# Reading a nanobody interface on THEM4, mutation by mutation

The surface this nanobody covers on the acyl-coenzyme A thioesterase THEM4, from Candidatus Cloacimonadota, spans a helix and the loop after it, a short strand, and parts of both chain ends.

Target sequence: MENKEYQKCFVCGKENPIGLKVDFSLDDSGNATAKLMIASDYEGYPGVVHGGIISTLLDEAMAKAVFALGKAAFTANMSLKYRRQLSSNTPVTLEGRITTDRGRFIKTAATIFDDDGIYAEAEALFVLPRK

Starting nanobody: QVQLQESGGGLVQPGGSLRLSCIASGRTSSLDWFGWFRQVPGKERTFVSGINDIIGELYYVNSVKGRFTISRDRAKNTVYLQMNSLKPEDTAVYYCAAYDGDDADYYWGQGTQVTVSS

Structures and outcomes here are all computed, with each mutation's effect inferred from a modelled interface rather than measured. Residues are numbered sequentially along each chain, without an antibody numbering scheme. Each candidate is compared with the parent sequence, the best design so far.

## 1. G56L+Y99W+D102L

What do greasier side chains do in CDR2 and CDR3?

Result: Predicted binding is sharply reduced, with no reliable pose. In the parent, Gly56 has no stable contact, Tyr99 rests on target Gly70 and Lys71, and Asp102 pairs with target Lys131. Leucine cannot form that salt bridge, though any of the mutations could be responsible.

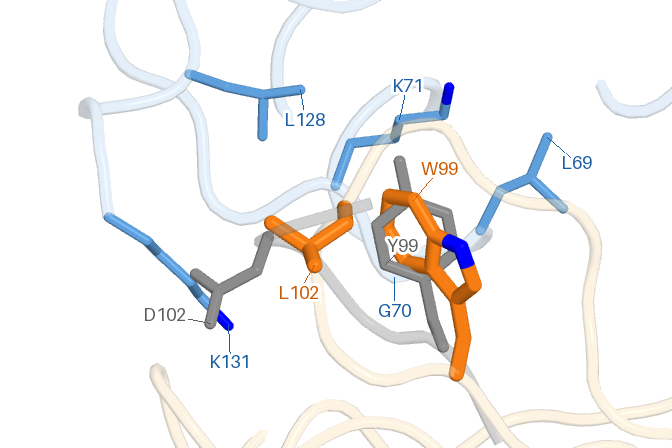
Y99W and D102L near target Gly70, Lys71 and Lys131, with old side chains gray, new ones orange and target residues blue. Only one of the repeated predictions is pictured each time, with dashes for its possible hydrogen bonds; the text counts only contacts that most of the models share.

## 2. E57Y+Y99H+Y106F

How does the interface take aromatic substitutions at these sites?

Result: This candidate is a poorer predicted binder. Tyr57 hydrogen-bonds to the target backbone from Lys4 to Tyr6 but gives up Glu57's salt bridge to target Lys64. His99 adds backbone bonds, while Phe106 lacks the hydroxyl to bond with target Leu69. The pose shifts, and framework links to target Asp23 and Leu26 break, perhaps outweighing the gains.

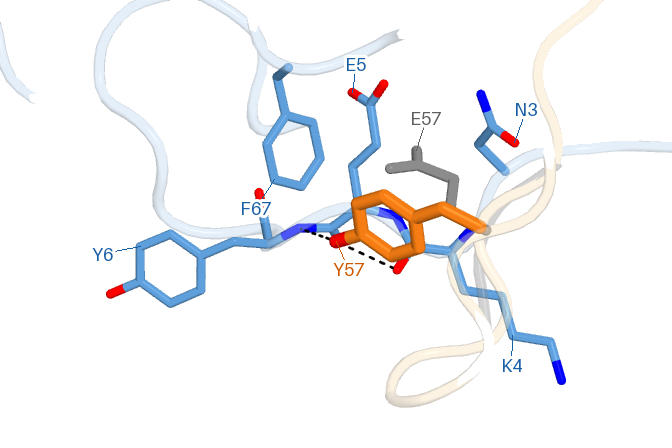
E57Y by target Lys4, Glu5 and Tyr6, with the old binder overlaid on the new pose.

## 3. W33Y+Y59K

What happens when the rings facing the target helix are replaced?

Result: The candidate falls far behind in the prediction and finds no dependable pose. Binder Trp33 covers target Ala68 to Gly70 in the parent, and Tyr59 lies against target Phe67 and Ala68. A charged lysine may suit that nonpolar patch poorly, but its effect is not isolated.

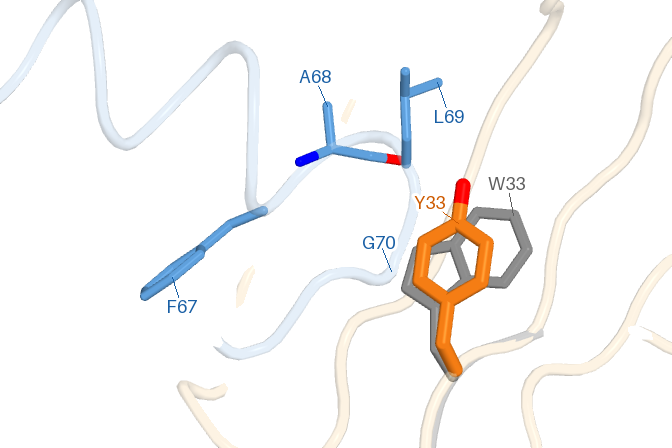
W33Y near target Ala68, Leu69 and Gly70, overlaid on the parent's pose.

## 4. G56D+E57D

How does a pair of aspartates fare in CDR2?

Result: Predicted binding is reduced. Asp56 gains a backbone bond to target Tyr6. Asp57 keeps the salt bridge to target Lys64, but stops packing on Tyr6 and sits near target Glu5 instead of Glu60. Extra negative charge may be unwelcome beside this glutamate-bearing N-terminus.

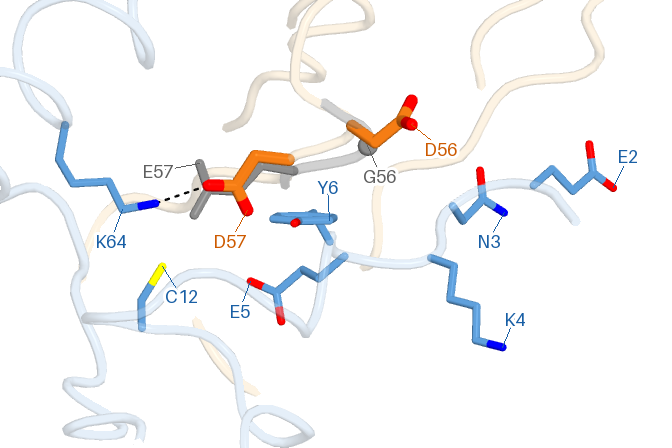
G56D and E57D among target Glu5, Tyr6 and Lys64.

## 5. G101Q

What does a polar side chain do at this CDR3 glycine?

Result: Predicted binding is greatly improved, and G101Q joins the parent sequence. Gly101 only grazes target Leu128. Gln101 packs against target Ala72 and hydrogen-bonds to the backbone of target Gly70 and Ala72, while its own backbone bonds to target Arg104. A long, neutral amide seems well suited to reaching this loop's exposed backbone.

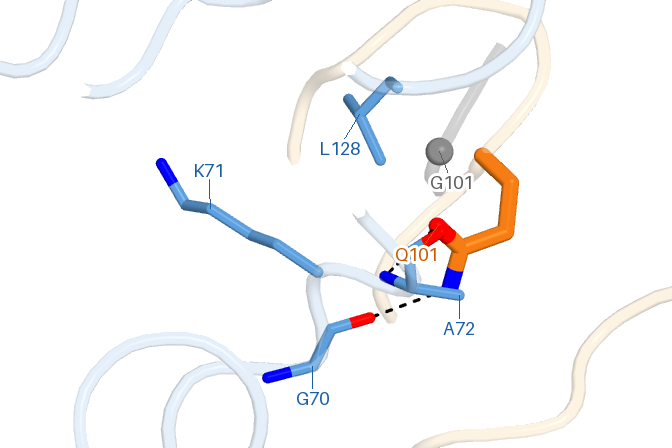
G101Q beside target Gly70, Ala72 and Leu128.

## 6. I55F

Does a ring at CDR2 position 55 make a difference?

Result: Predicted binding is essentially unchanged, so the parent stays. Like Ile55, Phe55 touches target Phe67, and it adds packing and a backbone bond with target Tyr6. The binder's Asp102 loses its salt bridge to target Lys131, possibly cancelling the gain.

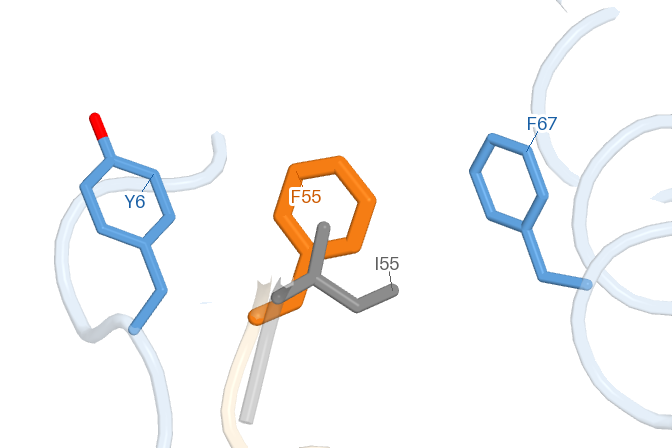
I55F next to target Tyr6 and Phe67.

## 7. I55F+G56R

What if that ring has an arginine beside it?

Result: The candidate finishes about level in the prediction and is not kept. Phe55 simply takes over isoleucine's contact with target Phe67. Arg56 bonds to target Tyr6, which Gly56 only brushes, but does so through its backbone, and its charge finds no partner.

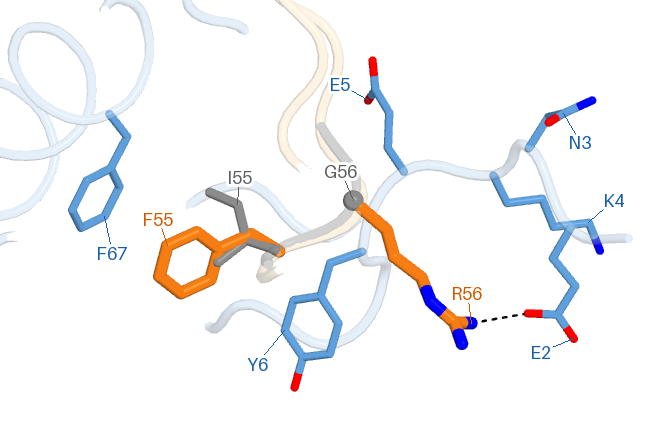
I55F and G56R near target Glu5, Tyr6 and Phe67.

## 8. D32T+W33G

What follows from trimming CDR1?

Result: This is a better predicted binder, and both mutations carry forward. Gly33 surrenders tryptophan's packing and its bond to target Ala68. Thr32, unlike the aspartate, bonds to the backbone of target Gly70, though binder Gln101 stops doing so. Binder Asn52 now reaches target Gly70 and Lys71, and Ile54 meets target Ala72. Removing the bulky ring may let CDR2 settle closer.

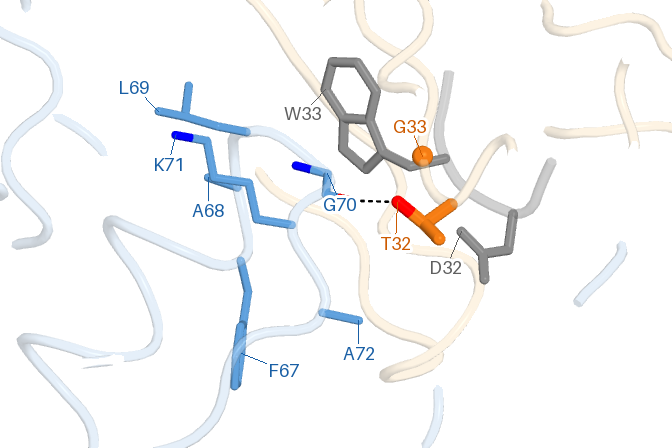
D32T and W33G along target Ala68 to Ala72.

## 9. G33D+N52Q+Y106F

How do an acid, a longer amide and a plain ring fare around the helix end?

Result: Predicted binding drops steeply, and the nanobody docks differently. Asp33 meets target Phe67. Gln52 bonds to target Lys64, abandoning Asn52's bonds to the backbone of target Phe67 and Lys71. Phe106 trades the bond to target Leu69 for packing nearby. Those backbone bonds may have helped fix the pose.

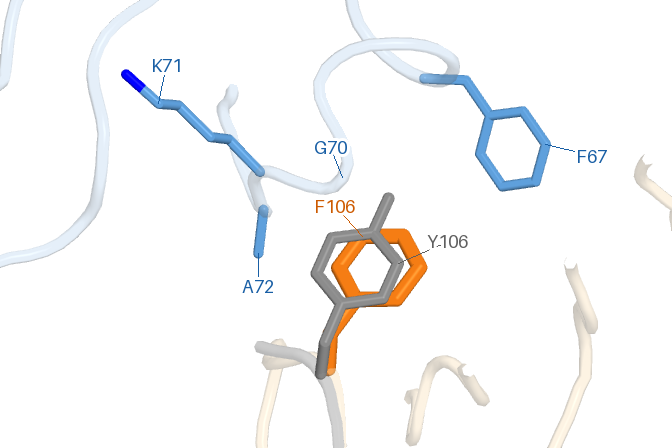
Y106F against target Phe67, Gly70, Lys71 and Ala72, with the old binder overlaid on the new pose.

## 10. G50K+G56Y

What do large side chains do at these CDR2 glycines?

Result: The candidate is a far poorer predicted binder, without a trustworthy pose. In the parent, Gly50 skims target Ala68 and Gly56 bonds to target Tyr6 through the backbone. Position 56 has already tolerated arginine, so crowding by Lys50 is a plausible but untested explanation.

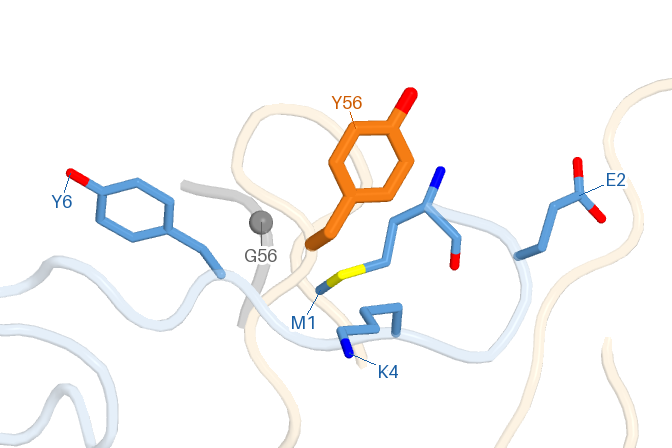
G56Y near target Glu2, Lys4 and Tyr6, overlaid on the parent's pose.

## 11. Y106W

How does tryptophan compare with tyrosine late in CDR3?

Result: It comes out behind in the prediction. Both rings pack against target Leu69, but only Tyr106 hydrogen-bonds to its backbone. This lone mutation suggests that the hydroxyl is worth more than extra ring area.

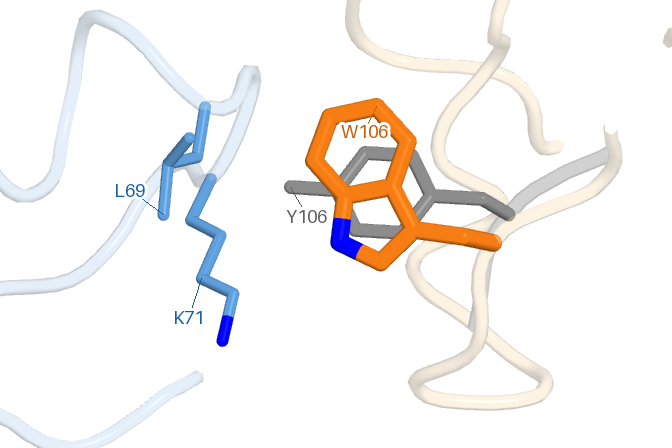
Y106W beside target Leu69 and Lys71.

## 12. I51Q+Y59L+Y99L

What happens with glutamine at 51 and leucines for the tyrosines?

Result: Predicted binding is much reduced. Gln51 loses isoleucine's faint touch on target Gly70. Leu99 preserves tyrosine's contacts, but Leu59 retains target Leu26 and Ala68 while losing Phe67. CDR2's backbone bonds to target Glu5 and Tyr6 also vanish, so a loosened CDR2 may be the cost.

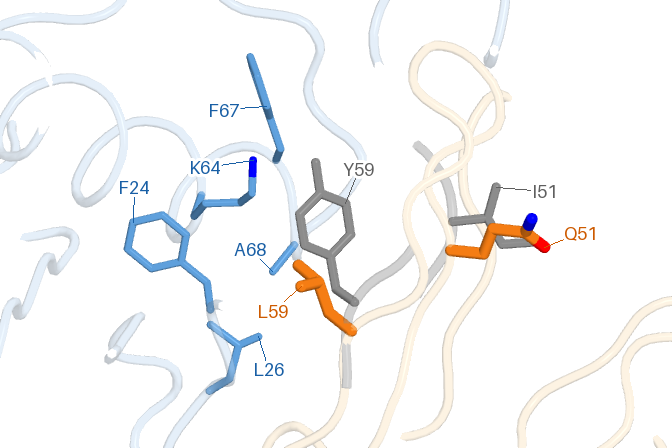
I51Q and Y59L, with target Leu26, Phe67 and Ala68.

## 13. Y99F+Q101L

How does a less polar CDR3 behave?

Result: The prediction puts it behind the parent. Phe99 keeps tyrosine's contacts and adds target Leu128. Leu101 packs on target Leu128 and Pro129, but cannot make glutamine's bond to target Ala72. CDR2's backbone bonds to target Glu5 and Tyr6 disappear too. Added packing apparently fails to make up for these bonds.

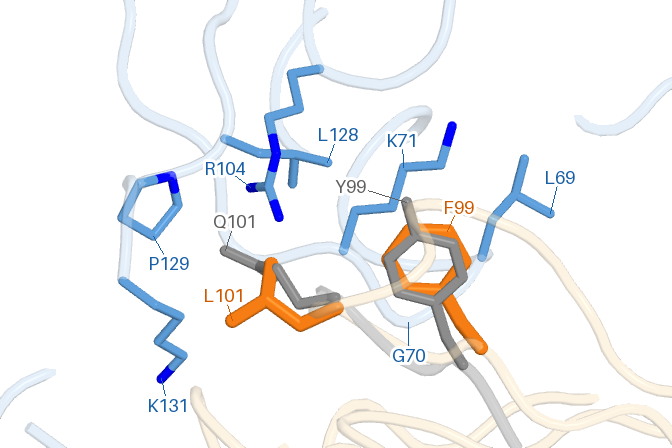
Y99F and Q101L near target Gly70, Lys71, Leu128 and Pro129.

## 14. I55F+G56R+L58R

What does the pair from candidate 7 do alongside another arginine?

Result: Predicted binding is improved, and all three mutations enter the parent sequence. Phe55 extends beyond target Phe67 to Ala72 and Phe74. Arg56 keeps the backbone bond to target Tyr6 and adds packing on it and target Asn3. Arg58 preserves leucine's contacts with target Glu5 and forms a salt bridge to target Glu2. That charge pairing is an appealing explanation, but the parent has also changed since candidate 7, so L58R cannot take sole credit.

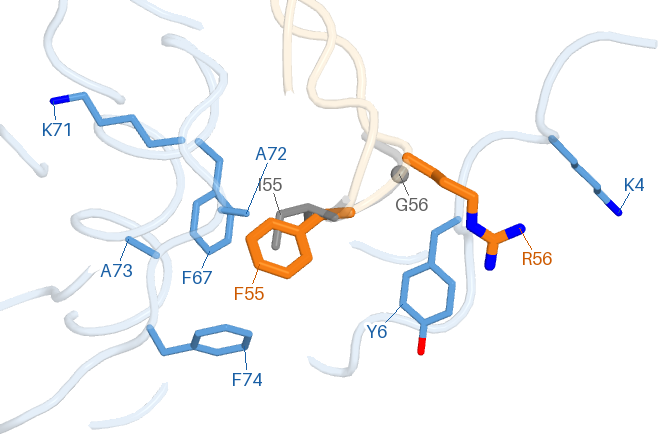
I55F and G56R among target Tyr6, Phe67, Ala72 and Phe74.

## 15. G33F

What does a ring at position 33 do in this setting?

Result: The candidate lands far behind in the prediction. Phe33 covers target Ala68 to Gly70, where glycine hardly makes contact. Meanwhile, binder Phe47 loses target Ala68, Asn52 loses its bond to target Lys71, and Phe55 loses target Phe74. The ring probably props its neighbours away from the surface.

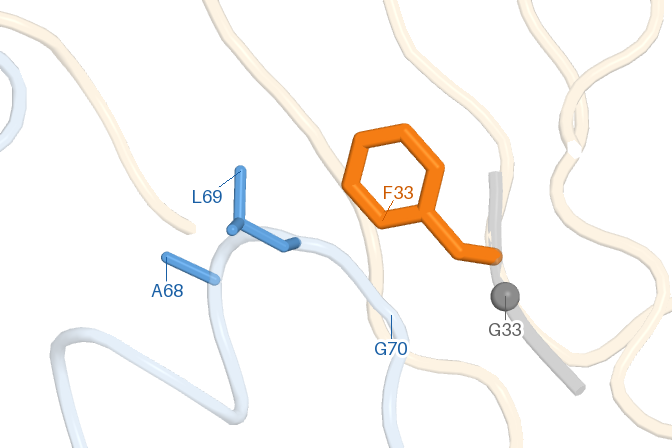
G33F against target Ala68, Leu69 and Gly70.

## What this target wants

Candidate 14 is the best design overall. It carries D32T+W33G+I55F+G56R+L58R+G101Q and is a far better predicted binder than the start, with a confidently modelled interface.

Final nanobody: QVQLQESGGGLVQPGGSLRLSCIASGRTSSLTGFGWFRQVPGKERTFVSGINDIFRERYYVNSVKGRFTISRDRAKNTVYLQMNSLKPEDTAVYYCAAYDQDDADYYWGQGTQVTVSS

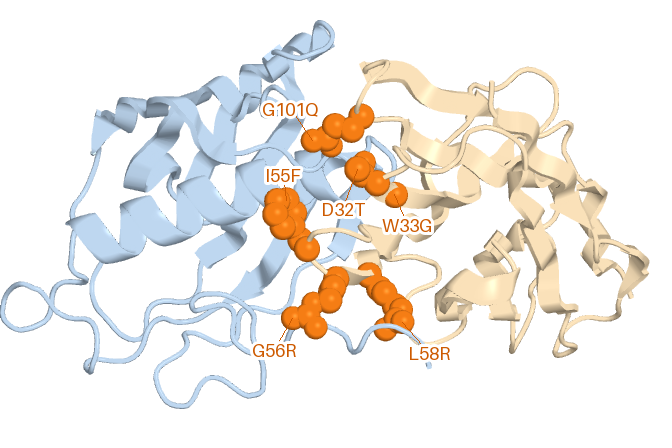
The final complex, with the target pale blue, the binder pale orange and side chains that differ from the start as orange spheres.

The predictions favor polar groups that reach the target's backbone from Phe67 to Ala72: binder Thr32, Asn52, Gln101 and Tyr106. Single mutations best support Gln101, Tyr106 and, in this arrangement, glycine at 33. Around these, aromatic Phe47, Phe55, Tyr59 and Tyr99 pack against the helix and its neighbours.

The favored design also pairs binder Arg58, Glu57, Lys65 and Asp102 with target Glu2, Lys64, Asp23 and Lys131, respectively. Backbone bonds tie CDR2 to target Glu5 and Tyr6, and framework Tyr60 and Asn62 to target Leu26.

The predictions argue against restoring bulk at binder position 33 and, less directly, against adding acid to CDR2 or trading hydrogen bonds to the target's backbone for greasy contact.